User: The target is UDP-N-acetylmuramoyl-tripeptide--D-alanyl-D-alanine ligase, a cell-wall enzyme, from Bacteroides graminisolvens.

Target sequence: MEAYSPQNNRSQLKKTANNTLVIDAYNANPASMAAALGNFRNMPAVHKTLIAGDMKELGEESAAEHQKMIDYIDTCDFESVFLVGEQFAATKHAYVSYLNVQELIVAIQKTPLRGKTILIKGSNDMKLNLLIEFL

Starting 66-residue minibinder: NVEEEFEAIIRILEEEMKDEEEMERLIRILRRQFKALLSEPNSEEEEREFIAEKARVAENYIRDDQ

The predicted pose of the binder on its target:
């Protein structure tokens, strides 16, 4: 019986001069990542871009959980996907991947993102909040 | 031109991959990425980088399919 309307207000919506950001770089595990992706998939927005950083602290299950997440991302039909971190980089995927946030920053400075709605999610250790000033 | 090069990558995937479900999923993803590329102005360098990257993706999938 559901008598409670959960407030999941951990993501932040921010409009910049160039993009609309959904910032959820607070924490990432399989459940929270899947929930955020599902919500973003259903959001009535155009030019959806995902920036996903590694999920940390998964132990022996990390490779399998990252691959399962890639398989889910493959169903979401986002316009663009950027992967950040060694765990996502090691999966079988068809997306652009970077080992760390600094490499993605360099790429964004070379080829800026404009007019996008961007979900940013990953473990806090991935430091994805550093992207905000370049988006 | 970049469209001809992209379609060549698609044909290689169609010829070499045995897992049809995985092949179809990959092609759908790559076509979406190509559509996104064409929706914005691009330099010749950006187009070449796109093609080189997607050729590498295709090679990796074909190798893994073996």

Where is the site?

Advisor: It spans the target's loop residues Asp77 to Glu79, Lys92 to Tyr95 and Thr111, with Asp74 and Lys110 in helices and Val96 and Lys116 in strands. Every structure and binding outcome here is computed rather than measured.

User: Does the binder hold more tightly with phenylalanine in place of Arg32 and arginine in place of Glu40?

Advisor: No, predicted binding is far weaker, and no reliable pose emerges. Originally, Arg32 on the binder's second helix forms a salt bridge with target Asp77, and loop residue Glu40 forms one with target Lys116. Neither replacement can keep its pairing, though their effects cannot be separated.

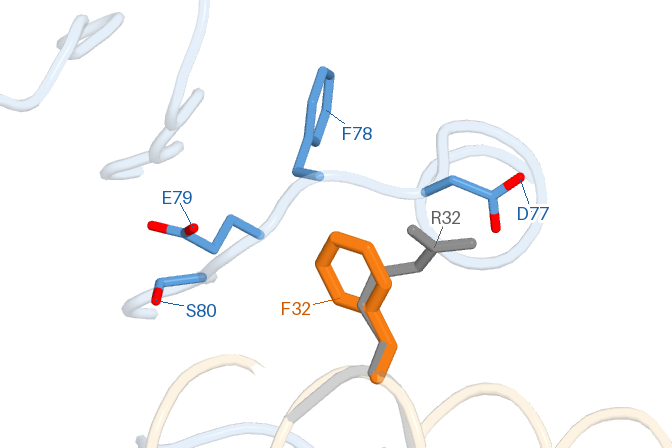
Phenylalanine in place of Arg32, overlaid on the earlier pose near target Asp77 and Glu79, with the old side chain gray, the new orange and target residues blue. Only one of the repeated predictions is pictured each time, with dashes for its possible hydrogen bonds; the discussion ignores those that don't recur across predictions.

User: Does aspartate in place of Glu40 make a better or worse binder?

Advisor: A much worse one is predicted, with no dependable placement. Aspartate keeps the charge but is one carbon shorter, so reaching target Lys116 may require glutamate's length.

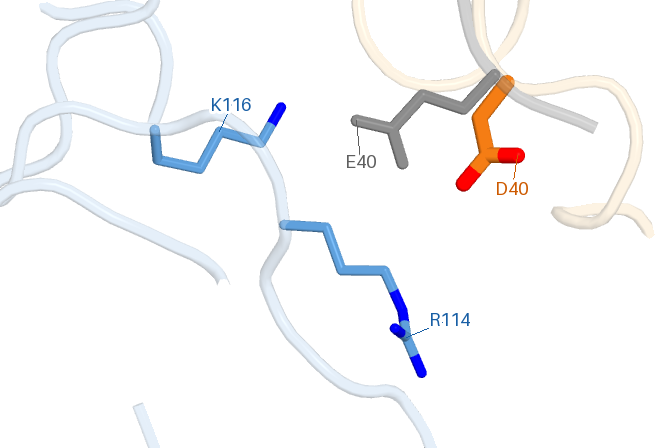
Aspartate in place of Glu40, overlaid near target Arg114 and Lys116.

User: What happens with valine in place of Gln33 and tyrosine in place of Glu46?

Advisor: Predicted binding drops sharply, leaving the pose uncertain. Gln33, on the second helix, hydrogen-bonds to the backbone of target Ala94, which valine's side chain cannot do. Glu46, on the third, only grazes target Thr111. Either swap could be responsible.

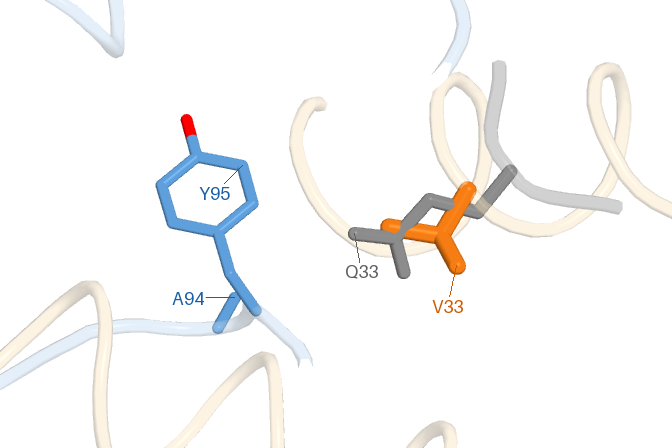
Valine in place of Gln33, overlaid near target Ala94 and Tyr95.

User: Does glutamine in place of Arg32 raise affinity?

Advisor: No, it lowers predicted affinity. Arginine lies against target Asp77 and pairs with its charge, whereas glutamine merely brushes target Phe78 and Glu79. A shorter, neutral side chain seems a poor match for this acidic loop.

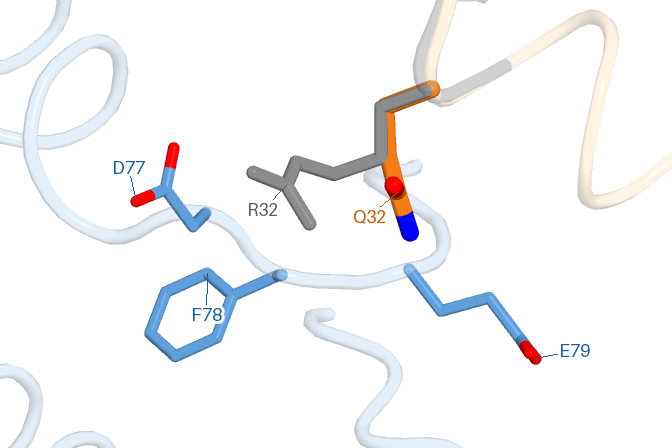
Glutamine in place of Arg32, beside target Asp77, Phe78 and Glu79.

User: Is binding tighter with glutamine in place of Glu46 and alanine in place of Arg48?

Advisor: Yes, it is predicted to be tighter, making this the best design so far, and both swaps carry forward. On the third helix, position 46 still grazes target Thr111, and 48 has no lasting contact before or after. Elsewhere, binder Arg32 now rests against target Glu79, and binder Lys54 hydrogen-bonds to target Ala94's backbone. The benefit may therefore be indirect.

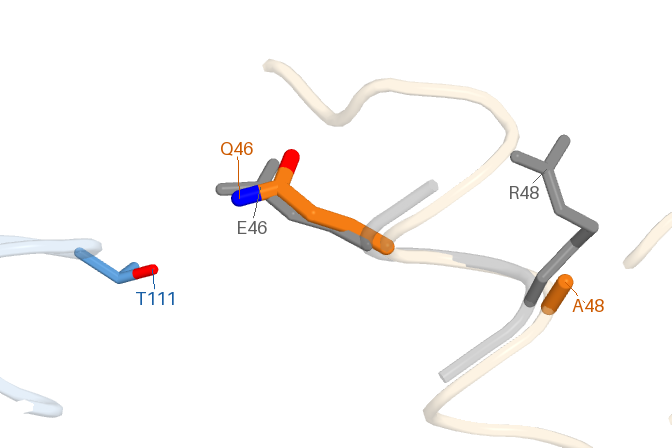
Glutamine in place of Glu46 and alanine in place of Arg48, with target Thr111.

User: Better or worse with histidine in place of Arg28 and leucine in place of Val57?

Advisor: Worse than the best design so far, by prediction. Arg28, on the second helix, bonds to target Asp74's backbone and forms a salt bridge with Asp77; histidine manages only a hydrogen bond to Asp77. Leucine, on the third, touches target Ala94 as valine does. However, binder Lys54 loses its backbone bond, and binder Tyr61 and Asp64 stop packing against target His93 and Lys92, respectively. Lost charge or added bulk could each contribute.

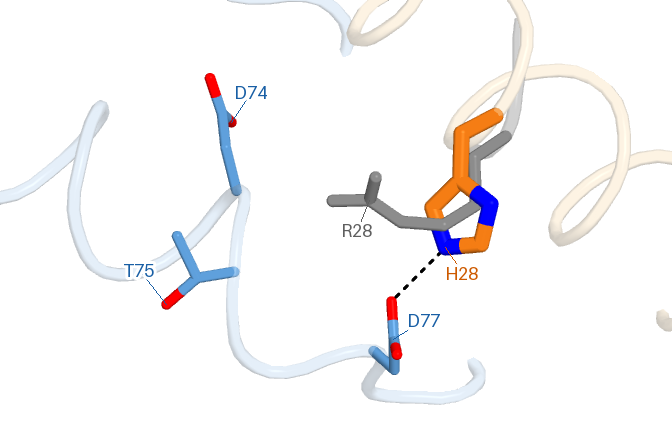
Histidine in place of Arg28, beside target Asp74, Thr75 and Asp77.

User: What do tyrosine in place of Arg28 and leucine in place of Arg32 do to binding?

Advisor: Computed binding falls steeply, with no credible pose. Both arginines meet the target's acidic patch around Asp77, and uncharged replacements probably leave it without a partner.

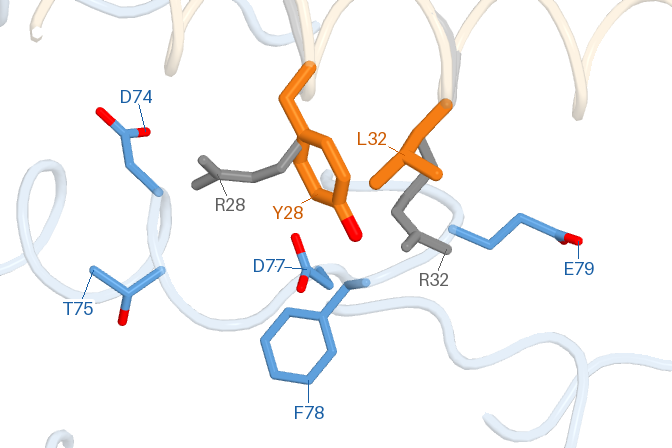
Tyrosine in place of Arg28 and leucine in place of Arg32, overlaid near target Asp74, Asp77 and Glu79.

User: Is isoleucine in place of Arg32 an affinity gain?

Advisor: No, predicted affinity is far lower, and the pose is unresolved. Arginine lies along target Asp77 and Glu79, and a branched hydrocarbon offers those acids neither charge nor hydrogen bonds. This single swap suggests that hydrophobic packing cannot stand in for arginine.

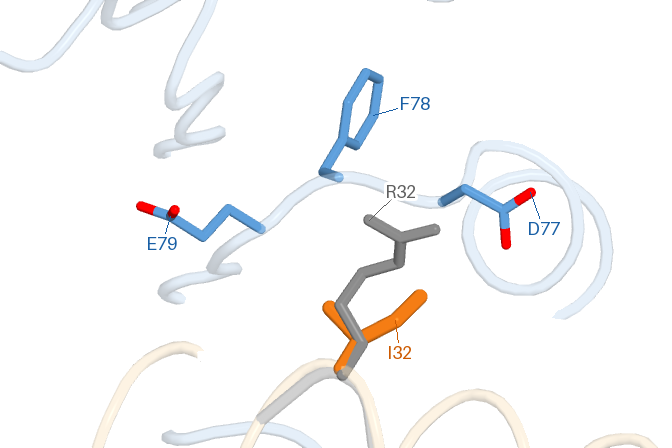
Isoleucine in place of Arg32, overlaid near target Asp77, Phe78 and Glu79.

User: Does the binder grip more tightly with tryptophan in place of Lys54 and glutamine in place of Tyr61?

Advisor: No, modelled binding is much weaker, and the binder sits differently. Position 54 trades its bond to target Ala94's backbone for contact with target Asn29. Tyr61 lies against target Lys92 and His93, while glutamine finds no stable partner. The third helix thus loses two holds on the same loop.

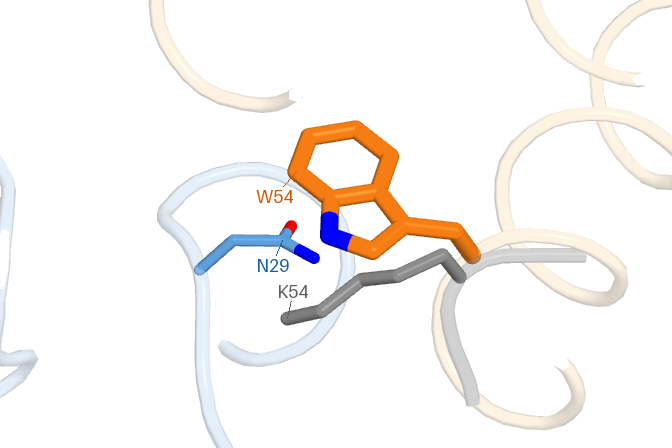
Tryptophan in place of Lys54 near target Asn29, with the old binder overlaid on the new pose.

User: How does the design fare with tyrosine in place of Arg32 and glutamate in place of Lys54?

Advisor: Far worse in the prediction, and it adopts another pose. Position 32 leaves target Asp77 and Glu79 for Gly59, while 54 leaves target Ala94 to hydrogen-bond with Asn27 and Asn29. Removing two positive charges plausibly weakens the original fit, and the new contacts evidently do not compensate.

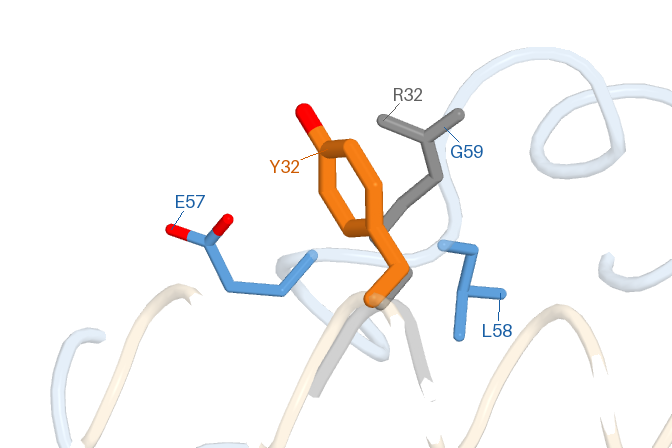
Tyrosine in place of Arg32 near target Leu58 and Gly59, with the old binder overlaid on the new pose.

User: What follows from valine in place of Leu26 and glutamate in place of Ile29?

Advisor: Predicted binding decreases, and the pose shifts. On the second helix, position 26 skims target Ala94 either way, while 29 moves from target Asp74 and Tyr95 to Ala94 and Tyr95. Binder Arg32 leaves target Asp77, bonding to Ser80 and Glu79's backbone, and binder Arg28 and Glu40 lose their salt bridges. An acid may be unwelcome near Asp74, though neither swap is isolated.

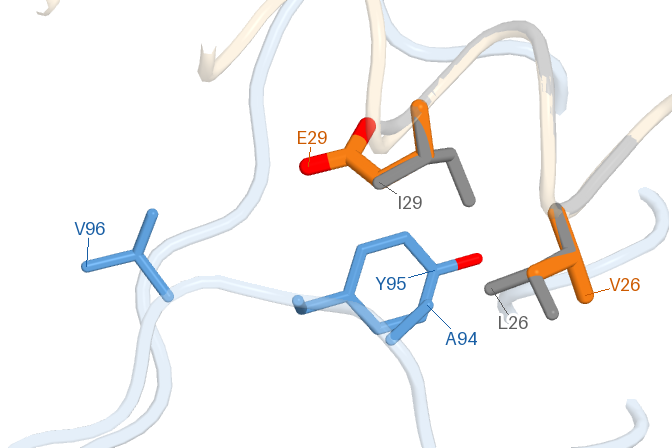
Valine in place of Leu26 and glutamate in place of Ile29 near target Ala94 and Tyr95, with the old binder overlaid on the new pose.

User: Does histidine in place of Glu53 improve affinity?

Advisor: Yes, predicted affinity improves, so this becomes the best design so far and histidine stays. Glutamate at this third-helix position has no consistent contact, whereas histidine settles against target Val96. Its flat ring probably suits that nonpolar side chain, enough to outweigh binder Arg32 no longer resting on target Glu79.

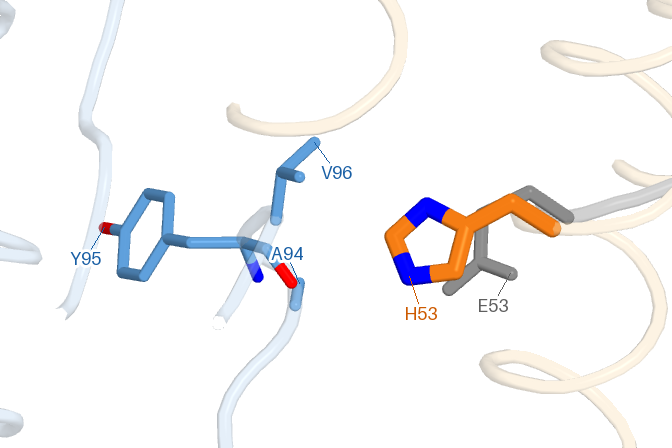
Histidine in place of Glu53, beside target Ala94, Tyr95 and Val96.

User: Is binding tighter with arginine in place of Ala36 and serine in place of Val57?

Advisor: No, it is predicted to be far weaker, with no trustworthy pose. Ala36, on the second helix, fits against target Glu79, where arginine may be too large despite its complementary charge. Serine also gives up valine's nonpolar surface against target Ala94.

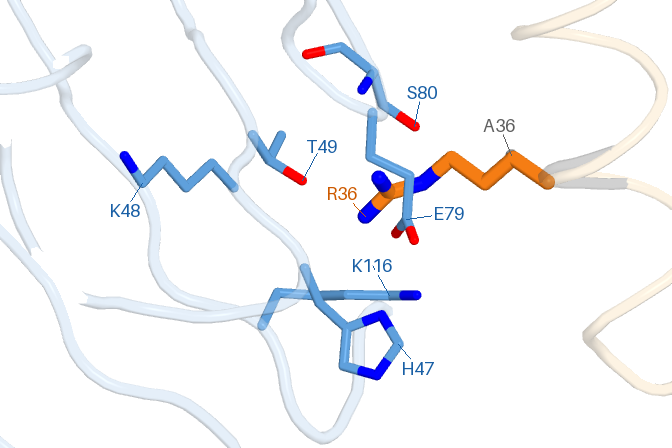
Arginine in place of Ala36, overlaid near target Glu79, Ser80 and Lys116.

User: Does glutamine in place of Tyr61, on its own, help or hurt?

Advisor: It hurts predicted binding badly, and no placement is convincing. Tyrosine's ring covers target Lys92 and His93, a broad contact that flexible glutamine probably cannot reproduce. This swap could alone account for the earlier loss alongside tryptophan at 54.

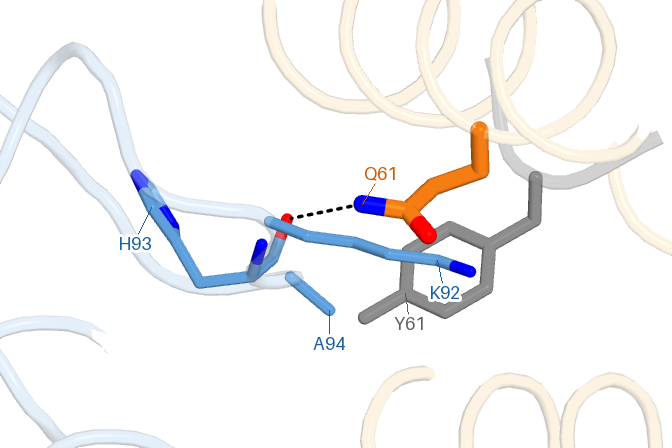
Glutamine in place of Tyr61, with target Lys92, His93 and Ala94.

User: What happens with arginine in place of both Ala36 and Tyr61?

Advisor: Computed binding declines sharply, without a settled pose. Position 36 may again crowd target Glu79, while 61 exchanges its ring for a positive charge beside target Lys92. Neither effect is tested separately.

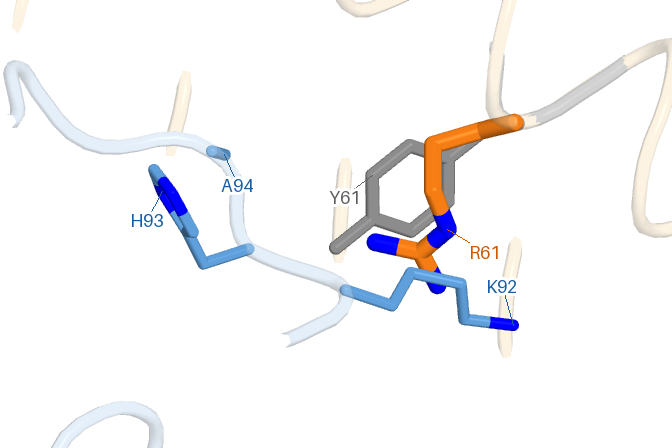
Arginine in place of Tyr61, overlaid near target Lys92, His93 and Ala94.

User: With His53 present, do tyrosine in place of Arg28 and leucine in place of Arg32 raise affinity?

Advisor: No, predicted affinity is again far lower, and the pose is indeterminate. Both salt bridges to target Asp77 become impossible, and the added contact with target Val96 apparently cannot make up for them.

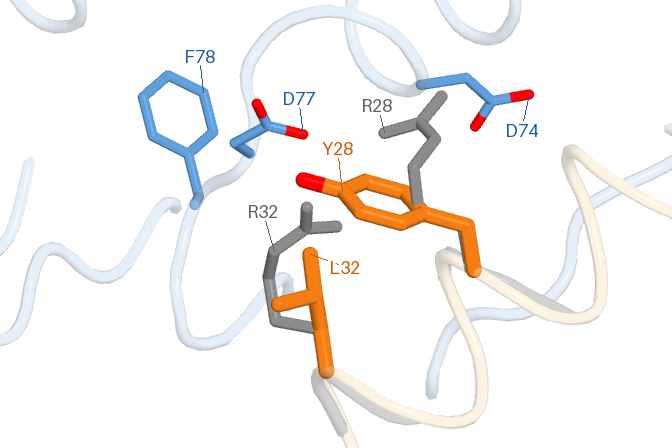
Tyrosine in place of Arg28 and leucine in place of Arg32, overlaid near target Asp74, Asp77 and Phe78.

User: Does binding tighten with aspartate in place of Arg32 and alanine in place of Glu40?

Advisor: No, modelled binding is much weaker, with no clear pose. Aspartate would face target Asp77 with the same charge, and alanine cannot pair with target Lys116. That fits the earlier losses at both positions.

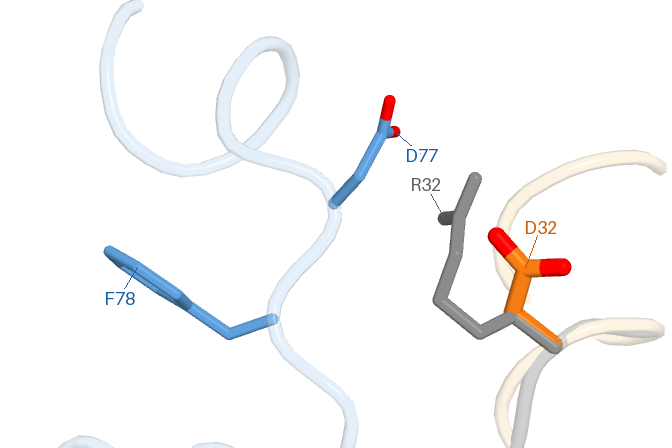
Aspartate in place of Arg32, overlaid near target Asp77 and Phe78.

User: Better or worse with arginine in place of Glu16 and aspartate in place of Glu45?

Advisor: Better, according to the prediction, and both swaps are kept. Neither position, on the first and third helices respectively, holds a steady target contact before or after. The only new feature is binder Glu40 lying near like-charged target Glu79, so the contacts do not explain the gain.

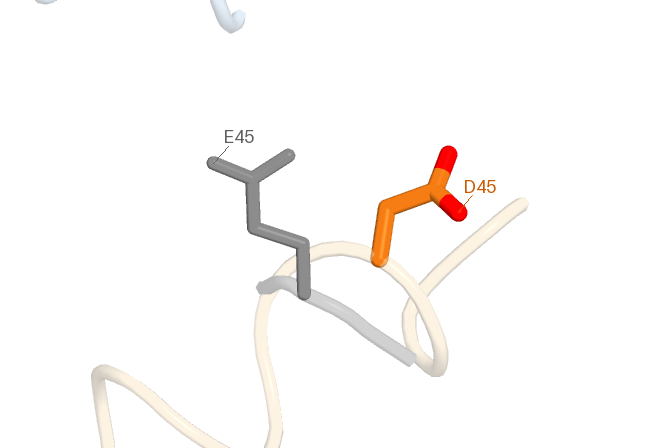
Aspartate in place of Glu45, with no target residue close enough to draw.

User: Which design is best overall?

Advisor: That last one, carrying Arg16, Asp45, Gln46, Ala48 and His53. It is predicted to bind far better than the start, with a confidently modelled interface.

Final sequence: NVEEEFEAIIRILEERMKDEEEMERLIRILRRQFKALLSEPNSEDQEAEFIAHKARVAENYIRDDQ

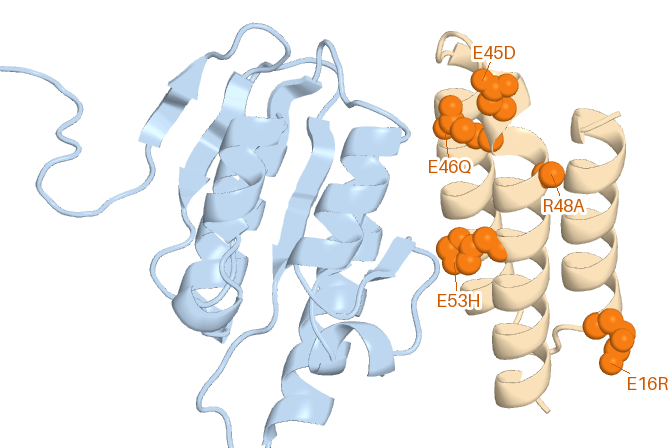
The final complex, with the target pale blue, the binder pale orange and the changed side chains as orange spheres.

User: What does this target want from a binder?

Advisor: The predictions favor long positive side chains facing target Asp77, from binder Arg32 and probably Arg28, and a full-length glutamate at 40 reaching target Lys116. They also favor rings on the third helix: Tyr61 against target Lys92 and His93, and His53 against target Val96. Single swaps support the choices at 32, 40, 53 and 61.

Evidence for the rest is less direct. Binder Gln33 and Lys54 donate hydrogen bonds to target Ala94's backbone. Nonpolar Ile29 and Val57 meet target Tyr95 and Ala94, and small Ala36 fits against target Glu79. Binder Gln46 rests on target Thr111, while binder Glu22 and Asp64, never varied, pair with target Lys92.

The predictions argue against neutral or acidic residues at 32, shortening Glu40 and removing Tyr61's ring, and more tentatively against bulk at 36 or an acid at 29. Every predicted gain comes from changing positions with little or no target contact while leaving the established anchors in place.